Designing a minibinder against a Eubacteriales ferredoxin

The target, a ferredoxin from Eubacteriales or possibly one domain of it: MKTLAELAEIREKNKNKIALRHGLNNIRIVVGMGTCGIAAGARDVLGTFVDEINGTDLIETVTVTQSGCMGDCENEPVVQIIMPEKETVTYVHMNADKAKEVVSQHIKGGCPVAEYMKK

The starting binder, a helical protein of 91 residues: GISRRLWREKMREGKELAKDLSPERRRVFENTMRRFQGMSPSEIIEALRLMIDALSKEVREILRKQINKADLERDEDIINIAIFVVLMILQ

Computed backbone of the complex, before any changes:
């Protein structure tokens, strides 16, 4: 078992091996806009992402798009976050407030919001 | 669940380790840890798995080498790992 102090030493040792990812270009936010998604509020989610991105420097690095049905009606509204060299993150049961949190915590802050992620 | 006293002690330690992060990243660290405080140990473990799976291959491999099954049995160890993983993500 490692203490927190020992884990902190491992973190320090590995700082140079970890590439910085917070300023990456070509971040994509994809909102599922199938019939089920629209009925569950996907248009509001899309609009919130657009508003949050357009109000910041992120307009230069983030693209907000829509897609058709993602085949996951039970989980709608569904949002995918696609970043270079990282695995796609799928968020489920999204709404406008959760979209704001995803922009602040994940897109800007670099930390996925695990509570909203598809299991 | 995990006791409030243990969370307070660990958050003091985690905030000290987070001091070298930007103010924005410190806020993200604190928000993420606050979400964990509302979770059971098993929910925290699942959240950590999901977050690690989202990382680049290199970072994912580094983190997985440091975490084994025995590290996820005690509440204190689960919190230590959570602090470590989140700080590594925000590096």
């Amino acid at each position: 078992m490692k203490t927190l102090a020992e884990l902190a030493e491992i973190r320090e040792k590995n700082k140079n091996k970890i590439a910085l990812r917070h300023g990456l270009n070509n971040i994509r936010i994809v909102v599922g806009m199938g019939t089920c998604g629209i009925a569950a509020g996907a248009r509001d989610v899309l609009g919130t992402f657009v508003d949050e991105i357009n109000g910041t420097d992120l307009i230069e690095t983030v693209t907000v798009t829509q897609s058709g049905c993602m085949g996951d009606c039970e989980n709608e509204p569904v949002v995918q976050i696609i970043m270079p060299e990282k695995e796609t993150v799928t968020y489920v049961h999204m709404n406008a407030d959760k979209a704001k949190e995803v922009v602040s915590q994940h897109i800007k802050g670099g930390c996925p919001v695990a509570e909203y992620m598809k299991k | 669940g995990i006791s409030r006293r243990l969370w307070r002690e660990k958050m003091r330690e985690g905030k000290e380790l987070a001091k070298d992060l930007s103010p924005e990243r410190r806020r993200v660290f604190e928000n993420t840890m606050r979400r964990f405080q509302g979770m059971s140990p098993s929910e925290i473990i699942e959240a950590l798995r999901l977050m690690i799976d989202a990382l680049s291959k290199e970072v994912r491999e580094i983190l997985r080498k440091q975490i084994n099954k025995a590290d996820l049995e005690r509440d204190e160890d689960i919190i230590n790992i959570a602090i470590f993983v989140v700080l590594m993500i925000l590096q």

The site had two main parts. Binder helices 1, 4 and 6 met the target's N-terminal helical stretch, where hydrophobic Leu4, Leu7, Ile10 and Ile18 lay among basic Arg11 and Lys15. Binder helices 2 and 3 met the target's C-terminal region, including Glu87, Glu101, Gln105 and Glu115. All structures and binding outcomes described here came from computational prediction, and none was measured. Each mutant was compared with its parent, the best design up to that point.

1. T32L, in binder helix 2, was predicted to impair binding severely and was discarded. Threonine and leucine both only grazed target Gln105 and Cys111, but neighbouring binder Asn31 lost its hydrogen bond to Gln105. The larger, nonpolar side chain may have disturbed this polar contact, and extra packing by binder helix 3 did not compensate.

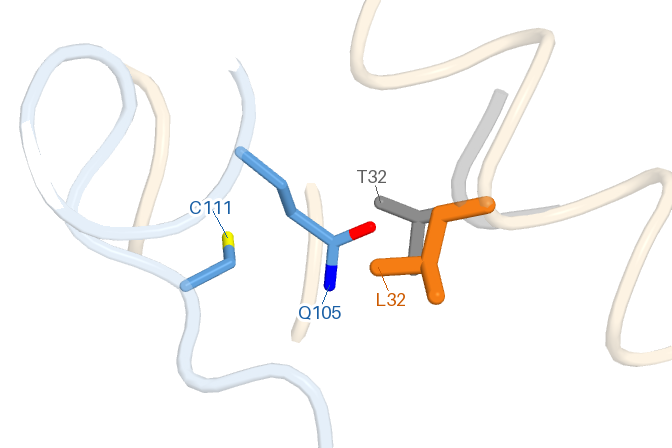
T32L, with the old side chain in gray, the new one in orange, and target Gln105 and Cys111 in blue. These views use one predicted model apiece and draw its polar contacts as dashes; only those that persist from model to model count as bonds in the text.

2. V28A in helix 2 and I79V in helix 6 were together predicted to improve binding, and this mutant became the parent. Binder Val28 had rested against target Gln105, whereas alanine made a backbone hydrogen bond to it and packed against Gly109. Binder Leu90 also gained contact with target Gly110 and Cys111. A smaller residue plausibly allowed a closer approach. Position 79 had no lasting target contact, but its contribution could not be separated.

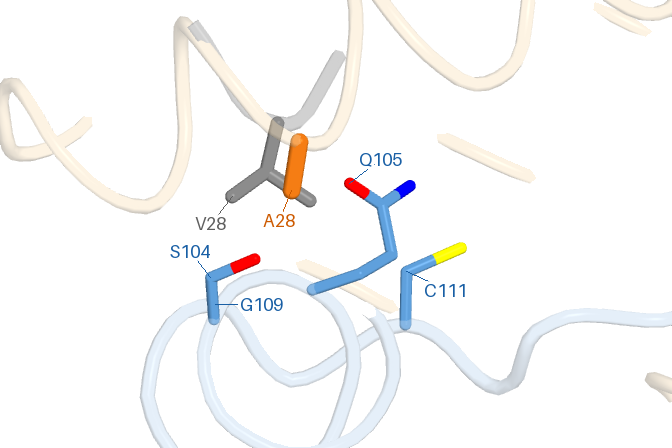
V28A with target Ser104, Gln105, Gly109 and Cys111.

3. L55Q, in the loop after helix 3, came out ahead in the prediction and was carried forward. Leucine had brushed target Glu87, and glutamine lightly touched Lys86 and Pro112 as well. A polar amide may suit that charged edge better, although such faint contacts hardly explained the gain.

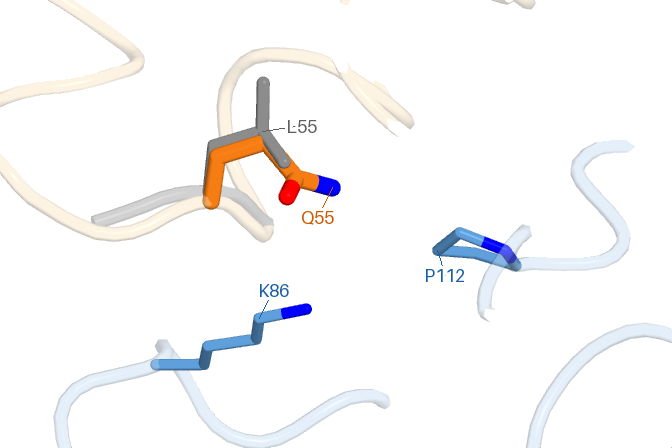
L55Q beside target Lys86 and Pro112.

4. D53N in helix 3 and E73N in helix 5 left predicted binding about the same, so the parent stayed. Binder residue 53 skimmed target Glu87 in either form, and residue 73 never held a steady contact. Removing these peripheral negative charges apparently mattered little.

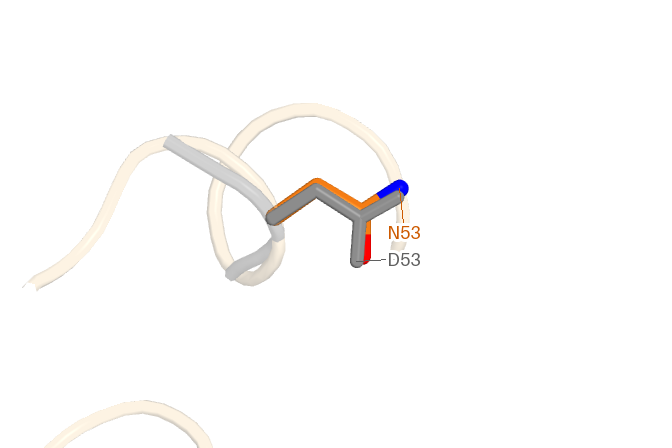
D53N, with no target residue near enough to be drawn.

5. N80Q, F84W and V86Y, all in helix 6, were predicted to diminish binding greatly and were dropped. Binder residue 80 exchanged packing on target Leu4 for a hydrogen bond to the backbone of Lys2. Trp84 kept phenylalanine's contacts with target Leu7 and Ile10 but not Arg11, while Tyr86 settled against target Cys111. Binder Asp20 also lost its salt bridge to target Lys15. Three larger side chains may have shifted the helices against each other, though none could be blamed individually.

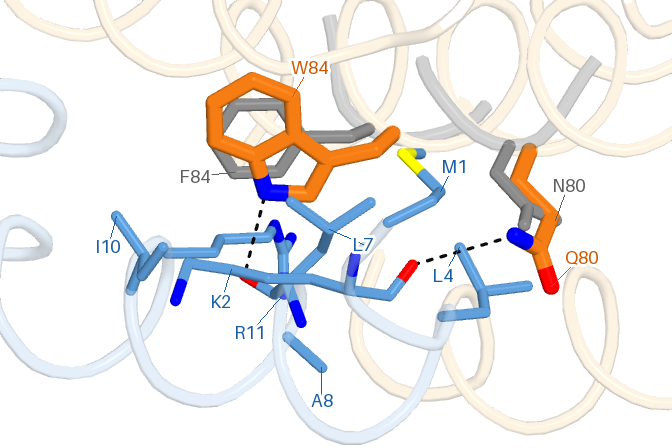
F84W and N80Q among target residues including Lys2, Leu4, Leu7, Ile10 and Arg11.

6. The helix 4 mutant carrying R60Y, I62T and Q66W was predicted to bind more weakly, and the parent was retained. Binder Arg60 had formed a salt bridge with target Glu87, while tyrosine found no steady partner. Residue 62 moved from target Asn14 to Ile18, and Trp66 added target Lys2 and Leu7 to the existing Ile10 contact. The broader packing may have been outweighed by the loss of the charge pair and of a hydrogen bond from binder Thr32 to target Gln105.

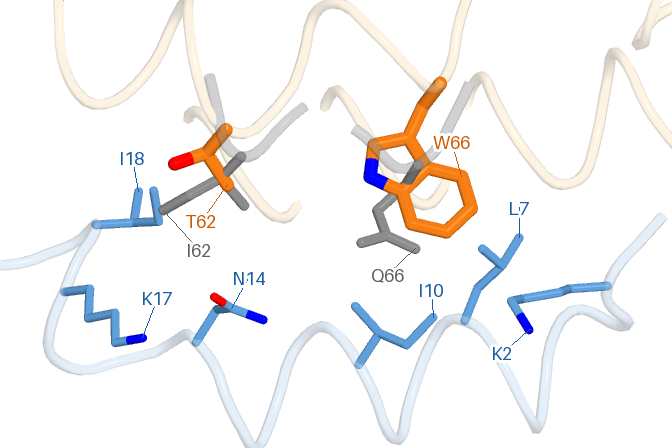
Q66W and I62T with target Lys2, Leu7, Ile10, Asn14, Lys17 and Ile18.

7. R35F, D71S and F84L, in helices 2, 5 and 6, came out far behind in the prediction and were not kept. In the parent, Arg35 formed salt bridges with target Glu101 and Glu115, Phe84 lay against target Leu7, Ile10 and Arg11, and Asp71 just reached the target's N-terminus. The mutant could not be placed reliably on the target, so its contacts were unknown. Removing the positive charge between two glutamates was one plausible cause.

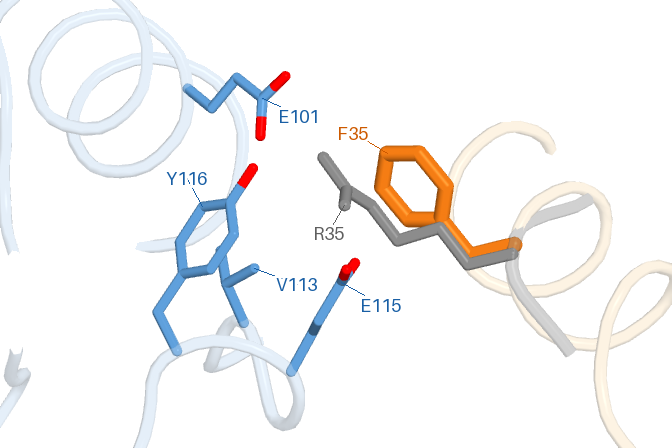
R35F with target Glu101, Val113, Glu115 and Tyr116.

8. V59A in helix 4, with F84E and L87I in helix 6, came out level in the prediction, leaving the parent in place. Binder Glu84 packed against target Leu4, Leu7 and Ala8 and formed a salt bridge with Arg11, which may have offset the missing aromatic ring. Ile87 touched target Arg11 as leucine had, and residue 59 switched from target Arg21 to Ile18.

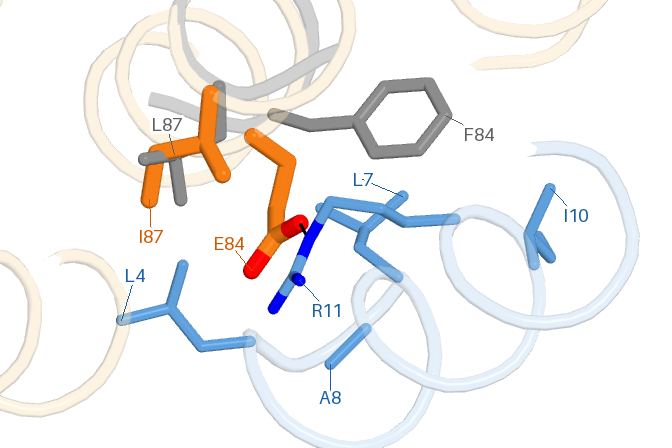
F84E and L87I facing target Leu4, Leu7, Ala8, Ile10 and Arg11.

9. K15R, D53N and Q66E, in helices 1, 3 and 4, made no appreciable difference to predicted binding and were set aside. Binder residue 15 still lacked a steady contact, and residue 53 remained marginal. Glu66 leaned on target Ile10 just as glutamine had, suggesting that this contact relied on the carbon chain the two share.

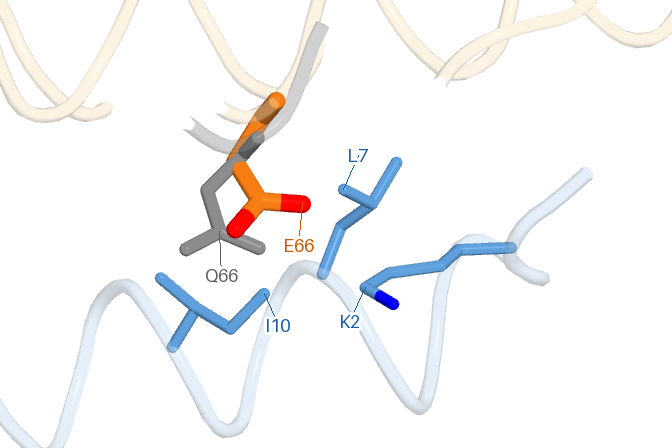
Q66E near target Lys2, Leu7 and Ile10.

10. With R35N in helix 2 and I62Y in helix 4, the mutant was expected to be a much weaker binder and was rejected. Short, neutral Asn35 lost the salt bridges to target Glu101 and Glu115 and scarcely reached the former. Tyr62 packed on target Ile18 instead of Asn14, while binder Gln91 lost its packing on target Arg11 and Ile18. This again suggested that Arg35 mattered, although crowding by the tyrosine could have contributed.

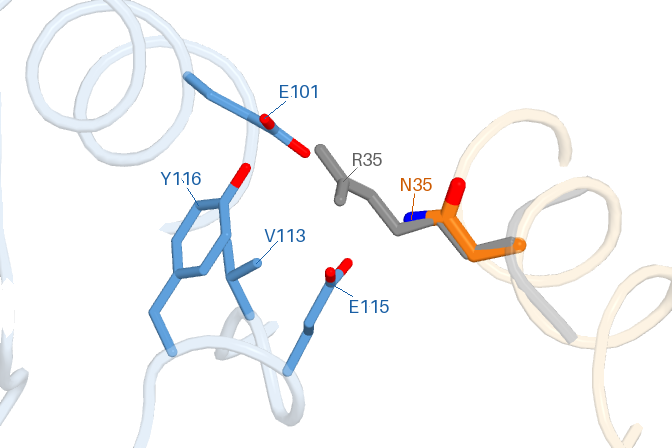
R35N opposite target Glu101, Val113, Glu115 and Tyr116.

11. K10Q, in helix 1, was predicted to bind about as tightly as the parent, which was kept. Both side chains made only glancing contact with target Leu4, so there seemed little to gain or lose directly.

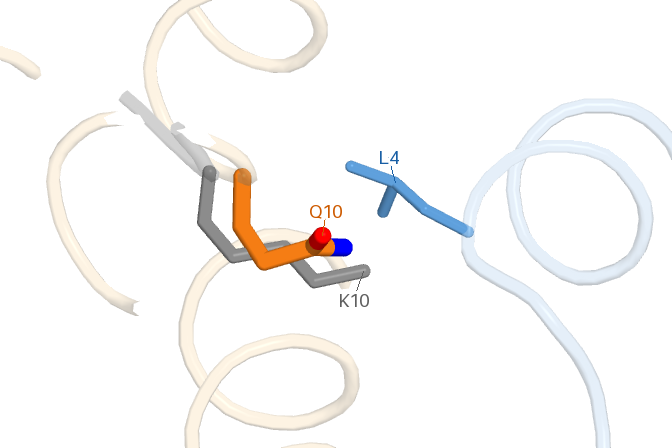
K10Q next to target Leu4.

12. K10Q, combined with I45V and D53N in helix 3, was predicted to boost binding, and all three replacements entered the parent. Their own contacts did not explain the result: binder residues 10 and 53 still only grazed target Leu4 and Glu87, respectively, and residue 45 had no steady contact. Binder Arg60 did gain packing on target Glu87. K10Q had been neutral alone and D53N had appeared in neutral combinations, so an indirect effect of I45V or of the whole set was possible.

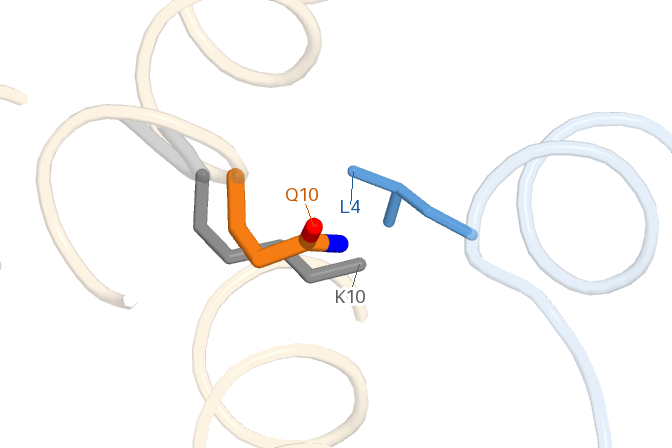
K10Q shown with target Leu4.

13. D77E, in helix 6, left predicted binding essentially unchanged and was not adopted. Aspartate had packed against target Met1, whereas the longer glutamate only brushed Met1 and Lys2. A new salt bridge between binder Glu58 and target Lys17 brought no net benefit.

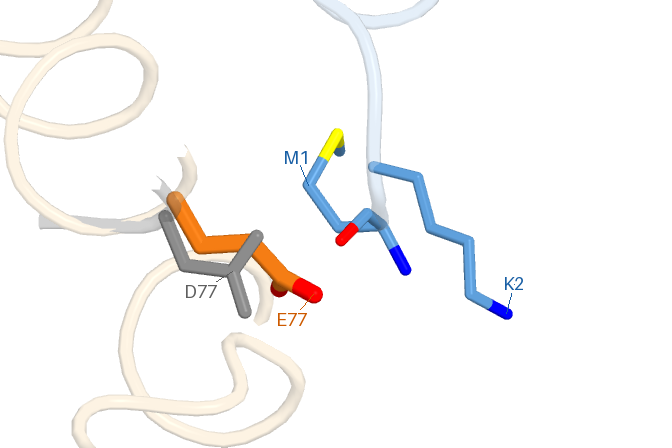
D77E by target Met1 and Lys2.

14. E46A in helix 3, with L87S and M88Q in helix 6, was predicted to impair binding, so the parent stood. Binder Ser87 barely reached target Arg11, against which leucine had packed, and binder Asp20 lost its salt bridges to target Arg11 and Lys15. Gln88 preserved methionine's contacts with target Arg11 and Ile18, and Ala46 gave up only a faint touch on target Lys119. Leu87 may have helped hold the arginine in position, though it was not tested alone.

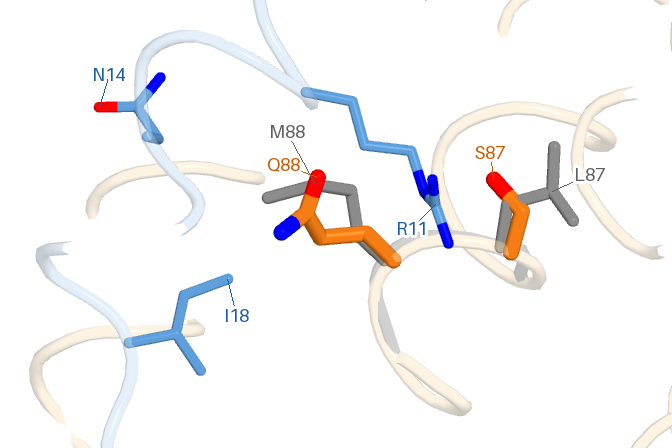
M88Q and L87S with target Arg11, Asn14 and Ile18.

15. R27G, in helix 2, came out about even in the prediction and was not carried forward. The position was only in marginal contact with target Gln105 before and after, so this arginine appeared to add little to the interface.

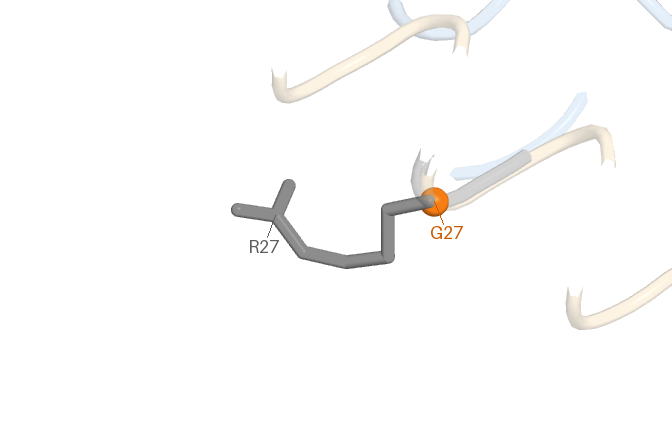
R27G, with no target residue within drawing distance.

16. Q91N, at the binder's C-terminus, was expected to bind much like the parent, which remained in place. The shorter amide lost contact with target Lys15 but kept the hydrogen bond to Arg11 and the packing on Arg11 and Ile18, which presumably sufficed.

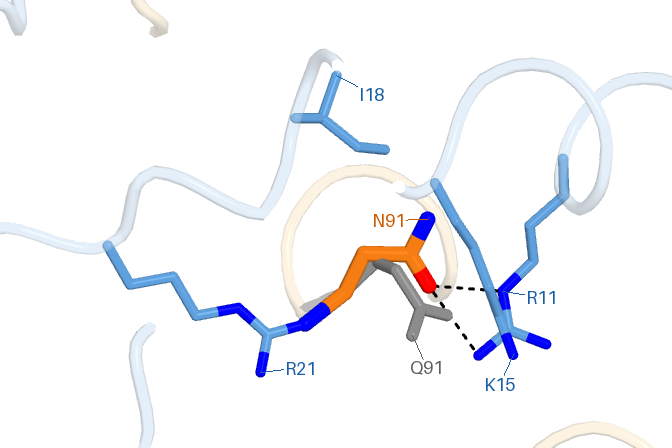
Q91N among target Arg11, Lys15, Ile18 and Arg21.

The best design overall was mutant 12, carrying K10Q, V28A, I45V, D53N, L55Q and I79V. It was predicted to bind far more tightly than the starting design, and its interface was modelled with confidence.

Its sequence: GISRRLWREQMREGKELAKDLSPERRRAFENTMRRFQGMSPSEIVEALRLMINAQSKEVREILRKQINKADLERDEDIVNIAIFVVLMILQ

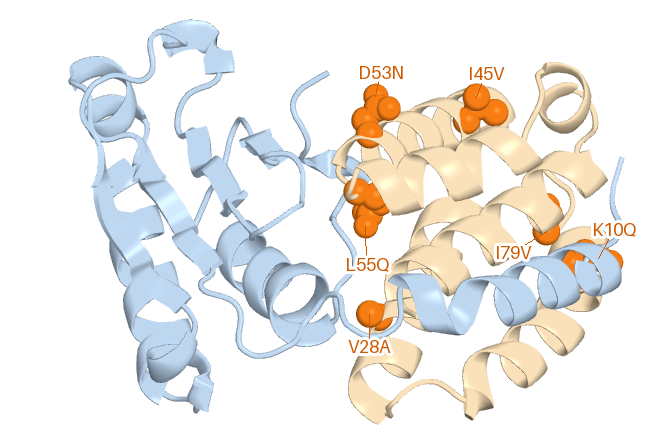
The final complex, with the target in pale blue, the binder in pale orange and side chains that differ from the start as orange spheres.

Along the target's N-terminal stretch, the predictions favored a largely hydrophobic face on binder helix 6, with Ile81, Ile83, Phe84, Leu87 and Met88 covering target Leu4, Leu7, Ile10, Arg11 and Ile18. Target Arg11 was the hub, taking a salt bridge from binder Asp20, a hydrogen bond from either amide at binder position 91, and packing from leucine or isoleucine at 87. Position 84 also accepted glutamate in one combination, where it paired with that arginine.

Against the target's C-terminal region, they favored binder Arg35 between target Glu101 and Glu115, and binder Arg60 beside target Glu87. They also favored polar Asn31 and Thr32 facing target Gln105, glutamine at binder position 55, and a small residue at 28, tested only alongside I79V.

The clearest single replacement to avoid was T32L. On the evidence of combined replacements, the predictions also disfavored removing binder Arg35 or Arg60, shrinking Leu87 to serine, and enlarging several helix 6 side chains at once.